The target is P3H1 from the blue mussel, Mytilus edulis, and the sequence used here may be a single domain of it. Its binding site is mostly helical, with exposed hydrophobic side chains among charged ones.

Target sequence: MEDADVKYSLRSLKYLFKVHSIIVVLSLLVTKTNSTSKDVSVTYDHMYTSGLNAYVGGKWFQCSAFLEKAIQERKSYKTVIVDCRLRCRSNSVLSDFFIPADLNTSVDALRLNFFENLVKESHCLKTCKTEKLGYQISENRVLLEVEEDFDNLKPYSYLQFCYYKVNL

Starting minibinder, 65 residues: SSSYSPEIIAEALELFAEAYYTKYDAGPGDEEMDRLIDEDFPIFISILENKGVDNPVDYLKRLMQ

Co-folded model of the target and the binder:
């Protein structure tokens, strides 16, 4: 049983590696013909984590490059999120406020309208983010710890230290 | 005490919570957001039961078109 499970798993893994190799080759061919695509996606939290790893490892040039890119990409991401929220929220807010003029409207009807508009707004946001950022960035969830670091300006502090070390 | 099966409730909660996380730019483990979802979800389900909705999952998916 254990040997059969291992053998089956190895065959499955070998097949996945073969398929992955073919997909990688096809992806390279596509990117050569469509070099202006923004489909290459590395999320800003991944860039930040790479920068921290370089920081800890004393790779000062790499930490500077990764942290700069992480900061730049987060700014771009947040700009897109604000634009999407403004686009999607105006429709939701108008719907919320213009229904409850009727004194006979039940509390449950008001609550259901709120929930429905929240779900519709959420779908609008997801669609807007996918259009502007691509699928992988739009589906990514950034860890709370990473966002707390950015809110406390830690990436800028790390970057300044990396610059200092590079110039020694 | 919901009339919907536990499997339907679990899937509906997943969709409902995902909508909150997307709207408020949050994720699982955000204690304040998870508390809000836990407070709001039973209310949503109760309202759907009272309206005679057969399947809350299908209801949510129709809003996501």
């Amino acid at each position: 049983m254990e040997d059969a499970d291992v053998k089956y798993s190895l065959r499955s893994l070998k097949y996945l590696f073969k398929v992955h190799s073919i997909i990688v080759v096809l992806s390279l061919l596509v990117t050569k013909t469509n070099s202006t695509s923004k489909d290459v996606s590395v999320t800003y939290d991944h860039m930040y984590t790479s920068g921290l790893n370089a920081y800890v490892g004393g790779k000062w040039f790499q930490c500077s490059a990764f942290l700069e890119k992480a900061i730049q990409e987060r700014k771009s991401y947040k700009t897109v999120i604000v634009d999407c929220r403004l686009r999607c929220r105006s429709n939701s807010v108008l719907s919320d406020f213009f229904i409850p003029a009727d004194l006979n409207t039940s509390v449950d009807a008001l609550r259901l309208n709120f929930f429905e508009n929240l779900v519709k707004e959420s779908h609008c946001l997801k669609t807007c983010k996918t259009e502007k950022l691509g699928y992988q960035i739009s589906e990514n969830r950034v860890l709370l710890e990473v966002e707390e670091d950015f809110d406390n300006l830690k990436p800028y502090s790390y970057l300044q230290f990396c610059y200092y070390k590079v110039n020694l | 005490s919901s009339s919907y099966s536990p499997e339907i409730i679990a899937e509906a909660l997943e969709l409902f919570a995902e909508a909150y996380y997307t709207k408020y730019d949050a994720g699982p483990g955000d204690e304040e957001m998870d508390r809000l979802i836990d407070e709001d979800f039973p209310i949503f389900i109760s309202i759907l039961e009272n309206k005679g909705v057969d399947n809350p999952v299908d209801y949510l998916k129709r809003l996501m078109q």

Every structure here is a prediction, and every binding outcome is computed from such models rather than measured.

The binder's three helices meet a helical stretch of the target that displays Leu112, Phe115, Leu118 and Val119. Each variant makes one mutation in the template, meaning the best design so far, and is compared with it. Mutations are always in the binder.

## Variant 1: Leu63 to Met

Leu63, in helix 3, rests against the target's Glu116, Val119 and Lys120. With Met here, predicted affinity is lower. Met reaches the same residues, so the contacts do not explain the loss, though its more flexible chain may cost more to hold in place.

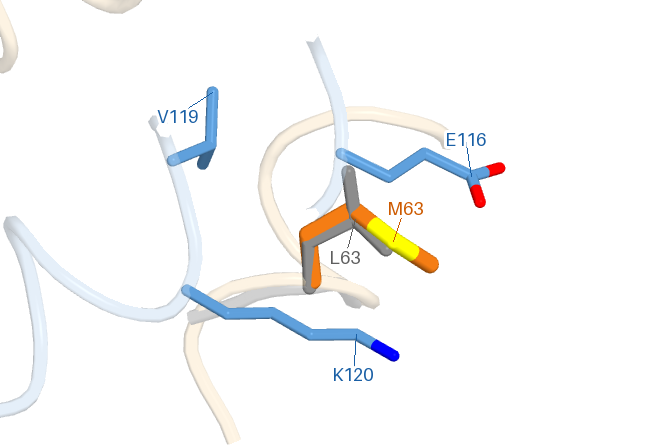
Leu63 to Met, with the old side chain gray, the new one orange, and target Glu116, Val119 and Lys120 blue. Only one of the repeated predictions is pictured each time, with dashes for its possible hydrogen bonds; the description keeps to bonds found in a majority of the models.

## Variant 2: Leu63 to His

The same leucine, lying across target Glu116, Val119 and Lys120, now becomes His. Computed binding goes down sharply. His keeps only the Glu116 contact, which suggests that a rigid, polar ring cannot follow the nonpolar surface formed by valine and the stem of lysine.

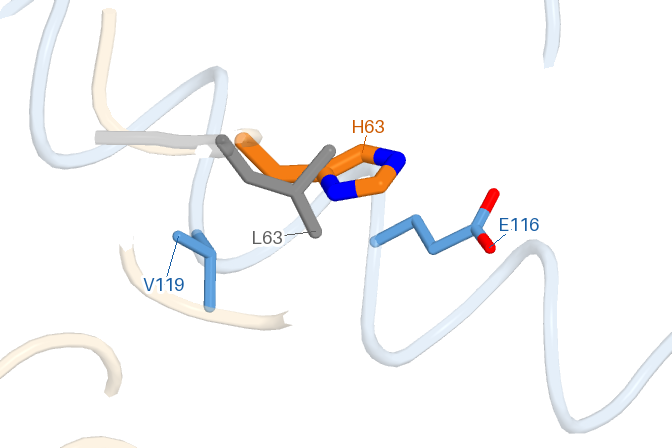
Leu63 to His, beside target Glu116 and Val119.

## Variant 3: Ile47 to Ala

In helix 2, Ile47 touches target Asp108 and Leu112. The Ala variant is a far poorer predicted binder. Ala reaches only Leu112, and binder Tyr59 loses its own contact with that leucine. Thinner packing probably outweighs a new salt bridge from binder Asp25 to target Lys129.

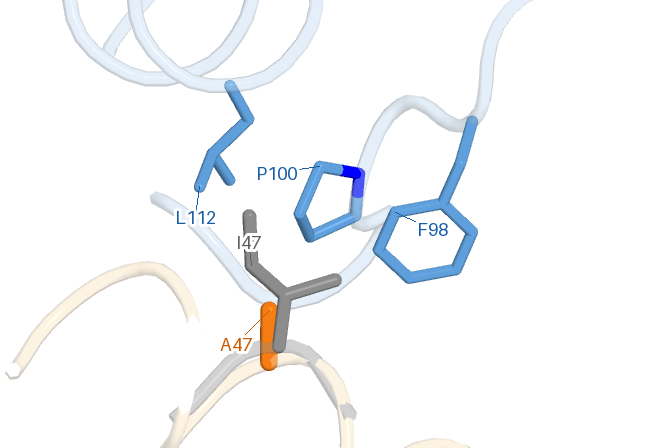
Ile47 to Ala, with target Phe98, Pro100 and Leu112.

## Variant 4: Lys23 to Phe

Lys23, in helix 1, lies against target Leu118 and Glu121, with a salt bridge to Glu121 and a backbone hydrogen bond to Arg85. Phe leaves predicted affinity about the same, and the starting design remains the template.

The ring keeps the packing and the hydrogen bond. Elsewhere, binder Leu13, Asp25 and Asp34 gain contacts with target Leu13, Tyr77 and Lys14, respectively. Either the salt bridge is dispensable or these gains offset its loss.

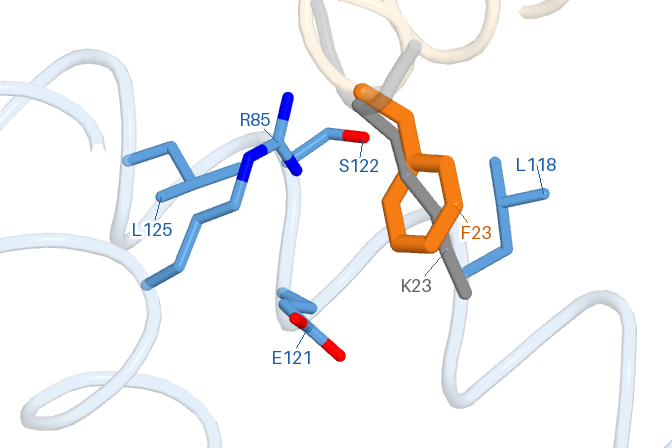
Lys23 to Phe, among target Arg85, Leu118, Glu121, Ser122 and Leu125.

## Variant 5: Lys51 to Glu

Lys51, in helix 2, leans on target Leu112, and Glu reverses its charge. Predicted affinity increases, and this variant becomes the template.

Glu51 has no stable contact with the target. The binder shifts: its Thr22 meets target Lys126, its Asp30 replaces its Glu18 as the partner of target Arg141, and its Asp25 loses a salt bridge to target Lys78. The benefit seems indirect, perhaps arising from the new placement or altered overall charge.

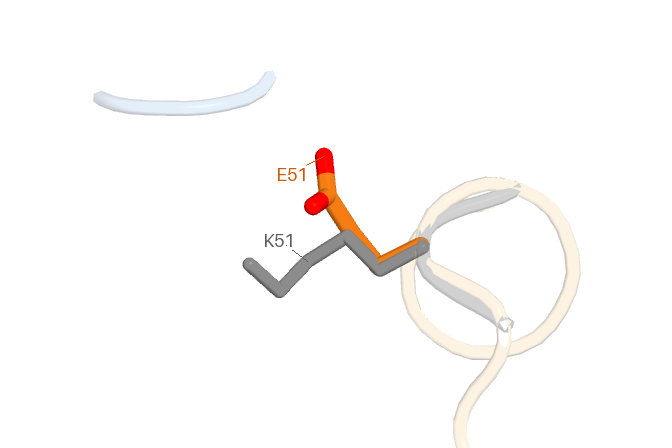
Lys51 to Glu, with no target residue near enough to draw.

## Variant 6: Phe16 to Leu

Phe16, in helix 1, sits against target Phe115. Replacing it with Leu gives a variant that ranks lower. Leu still touches Phe115, but the binder moves and its Ala19 loses a backbone hydrogen bond to target Ser122. The broad aromatic ring may seat this helix better.

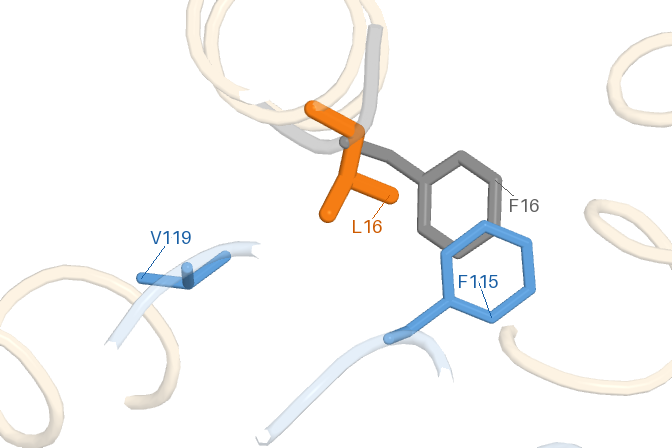
Phe16 to Leu, beside target Phe115 and Val119.

## Variant 7: Leu63 to Met

Met is tried again, now alongside Glu51, in place of the leucine touching target Glu116, Val119 and Lys120. Predicted affinity is much lower. This time Met misses Lys120, and the bridge from binder Asp30 to target Arg141 disappears. Leucine's compact, branched shape appears to fit better than either Met or His.

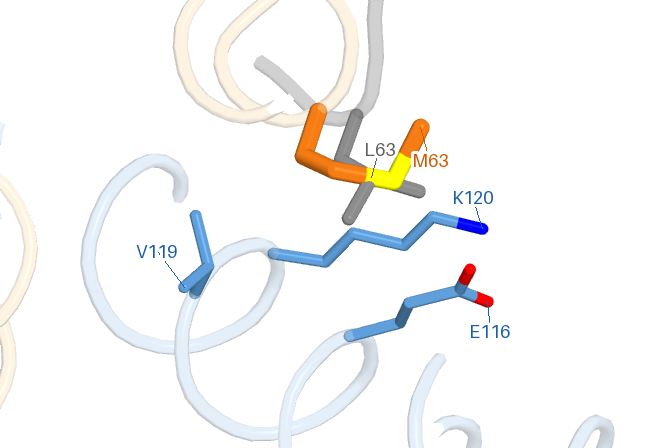
Leu63 to Met, with target Glu116, Val119 and Lys120.

## Variant 8: Asp25 to Trp

Asp25, in the loop after helix 1, only grazes target Tyr77, Arg85 and Arg141 in this template. With Trp, computed binding goes down. The large ring does settle against target Tyr77 and Val142, but that packing probably fails to repay the loss of a negative charge in a basic neighborhood.

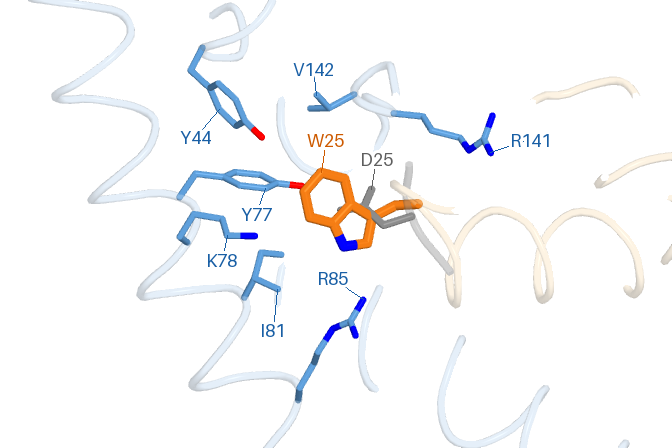
Asp25 to Trp, among target residues including Tyr77, Lys78, Arg85, Arg141 and Val142.

## Variant 9: Phe44 to Val

Phe44, in helix 2, spans target Leu112 and Phe115. When it shrinks to Val, predicted affinity decreases greatly. Val touches both residues and also Arg111, but the binder shifts and its Ala19 and Thr22 lose their links to target Ser122 and Lys126. The ring's bulk likely sets the spacing across the interface, and valine is also less suited to a helix.

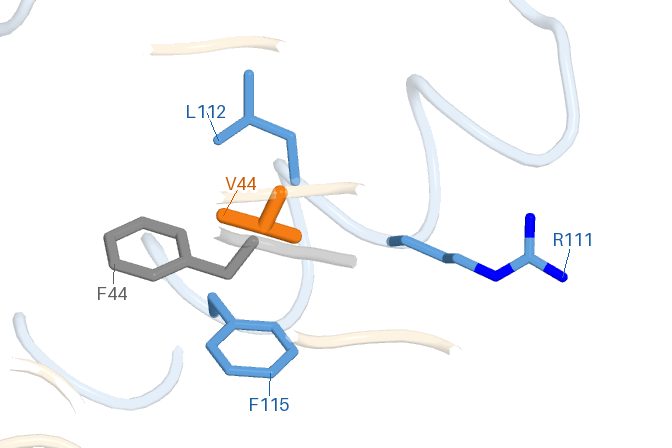
Phe44 to Val, facing target Arg111, Leu112 and Phe115.

## Variant 10: Ala10 to Val

Ala10, in helix 1, makes no lasting contact with the target. The Val variant ranks far lower. Val makes none either, yet the binder moves, separating its Ile47 from target Arg111 and its Asp30 from target Arg141. Direct contacts offer no explanation; the branched side chain may disturb the binder's own fold.

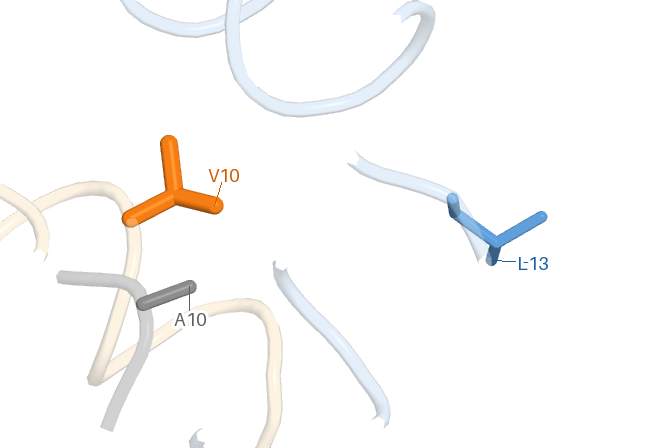
Ala10 to Val, with target Leu13.

## Variant 11: Phe41 to Leu

Phe41, in helix 2, also lacks a consistent partner on the target. Changing it to Leu makes a poorer predicted binder. Leu gains a contact with target Phe115, but the binder resettles and its Ala19 parts from target Val119 and Ser122. Phe41 may help hold the binder's helices in register.

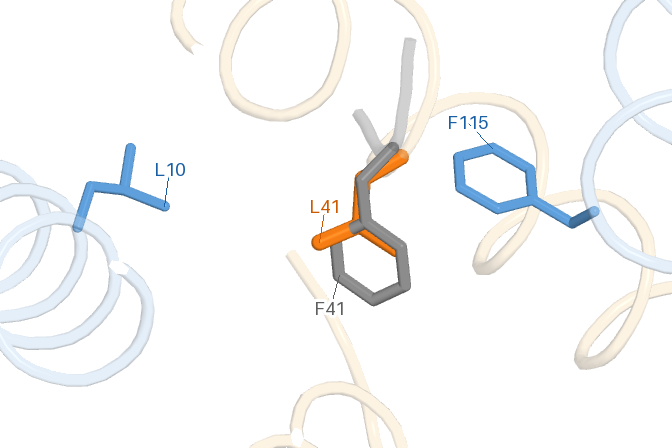
Phe41 to Leu, with target Leu10 and Phe115.

## Variant 12: Leu60 to Phe

Leu60, in helix 3, contacts target Val119. With the larger Phe, computed binding goes down steeply. The ring still meets Val119, but the binder shifts, its Ile43 trades target Phe115 for Arg111, and its Ala19 loses the hydrogen bond to target Ser122. There is probably too little room for a ring.

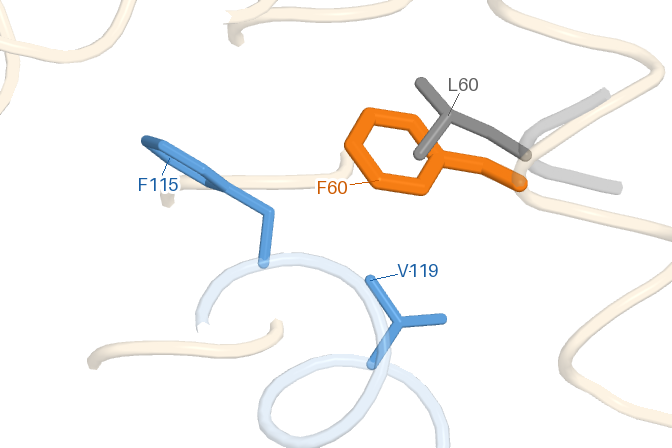
Leu60 to Phe, beside target Phe115 and Val119.

## Variant 13: Tyr21 to Glu

Tyr21, in helix 1, lies against target Arg141. With Glu in its place, predicted affinity is higher, and the mutation joins Glu51 in the template.

Glu21 forms salt bridges with target Arg11 and Lys14. As the binder shifts, its Asp25 engages target Tyr77 and Lys78, and its Pro28 meets target Arg141, which binder Asp30 releases. Pairing an acid with neighboring basic residues is the likely benefit, perhaps helped by the loop contacts.

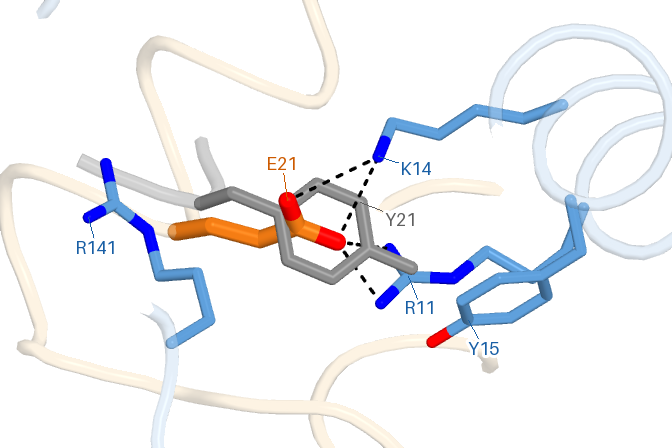
Tyr21 to Glu, with target Arg11, Lys14, Tyr15 and Arg141.

## Variant 14: Lys23 to Glu

In the new template, Lys23 still contacts target Arg85 and Leu118 and pairs with Glu121. The Glu variant ranks much lower. It forms a salt bridge with Arg85 but gives up the lysine's interactions, and the binder moves, pulling its Asp25 off target Tyr77. Repulsion from Glu121 plausibly turns the side chain away.

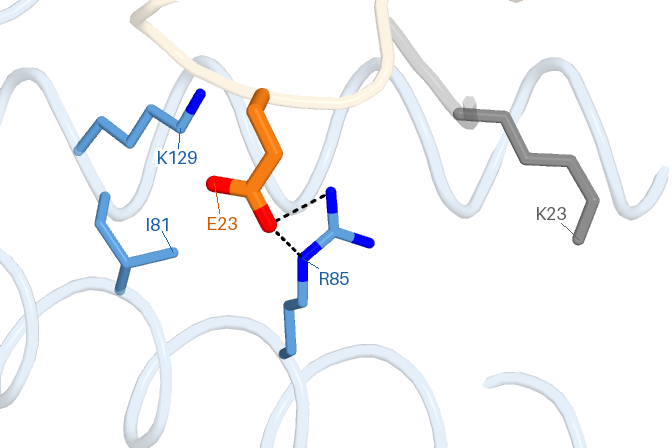
Lys23 to Glu, with target Ile81, Arg85 and Lys129.

## Variant 15: Tyr24 to Phe

Tyr24, at the end of helix 1, just brushes target Arg85 and Leu118, and Phe removes its hydroxyl. Computed binding is essentially unchanged, so the template stays. Phe has only a glancing contact with Arg85, and the hydroxyl seems to contribute little.

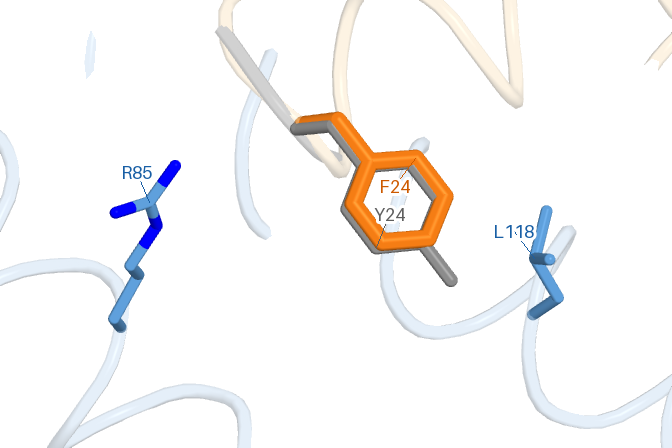
Tyr24 to Phe, near target Arg85 and Leu118.

## Variant 16: Lys23 to Arg

Arg preserves the charge of Lys23, which contacts target Arg85, Leu118 and Glu121. The result is a far poorer predicted binder. Arg keeps the Arg85 hydrogen bond and Leu118 packing but loses Glu121, while binder Thr22 leaves target Lys126. Since Phe is tolerated, although in an earlier template, fitting against both Leu118 and Glu121 may matter more than positive charge.

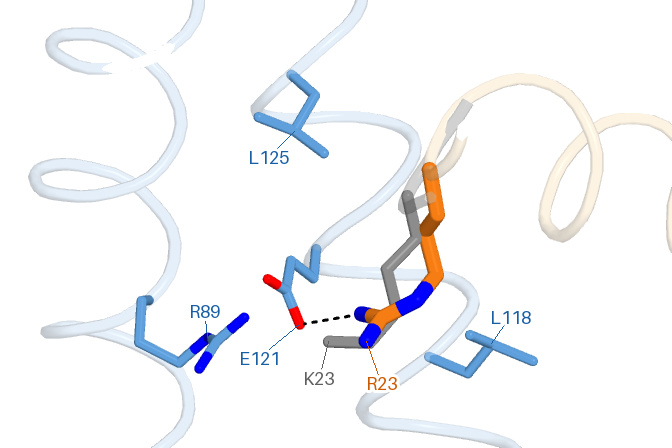
Lys23 to Arg, among target Arg89, Leu118, Glu121 and Leu125.

## The best design and what the target favors

The best design is variant 13, which carries Lys51 to Glu and Tyr21 to Glu. It ranks higher than the start, and its interface is predicted with confidence.

Final sequence: SSSYSPEIIAEALELFAEAYETKYDAGPGDEEMDRLIDEDFPIFISILENEGVDNPVDYLKRLMQ

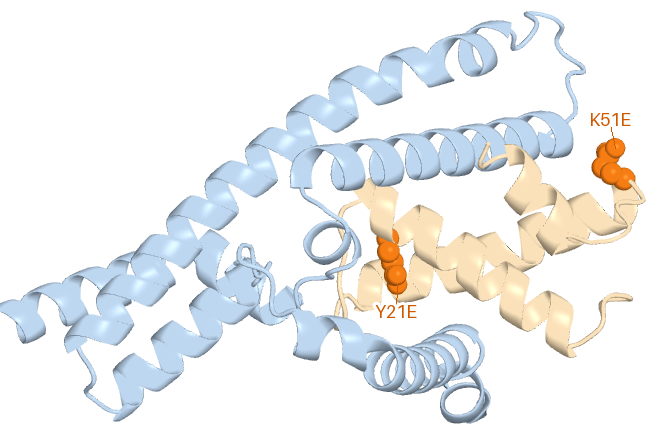
The final complex, with the target pale blue, the binder pale orange, and the mutated side chains Glu21 and Glu51 as orange spheres.

The predictions favor a closely fitted hydrophobic center. Binder Phe16 and Phe44 put aromatic rings on target Phe115, binder Ile47 covers target Leu112, and binder Leu60 and Leu63 meet target Val119. The backbone hydrogen bond between binder Ala19 and target Ser122 disappears in several poorer variants and looks worth preserving.

Around this center, the models favor acids facing basic residues: binder Glu21 toward target Arg11 and Lys14, and binder Asp25 toward target Lys78. Glu is also preferred to Lys at binder position 51, without a direct partner. Position 23 does best with a side chain that reaches both target Leu118 and Glu121, as Lys and Phe do, while position 24 accepts Tyr or Phe.

The predictions argue against shrinking binder positions 16, 44 or 47, enlarging 60, or placing Met or His at 63, Trp at 25, or Glu or Arg at 23. They also favor keeping binder Ala10 and Phe41, which seem to shape the fit without steadily touching the target.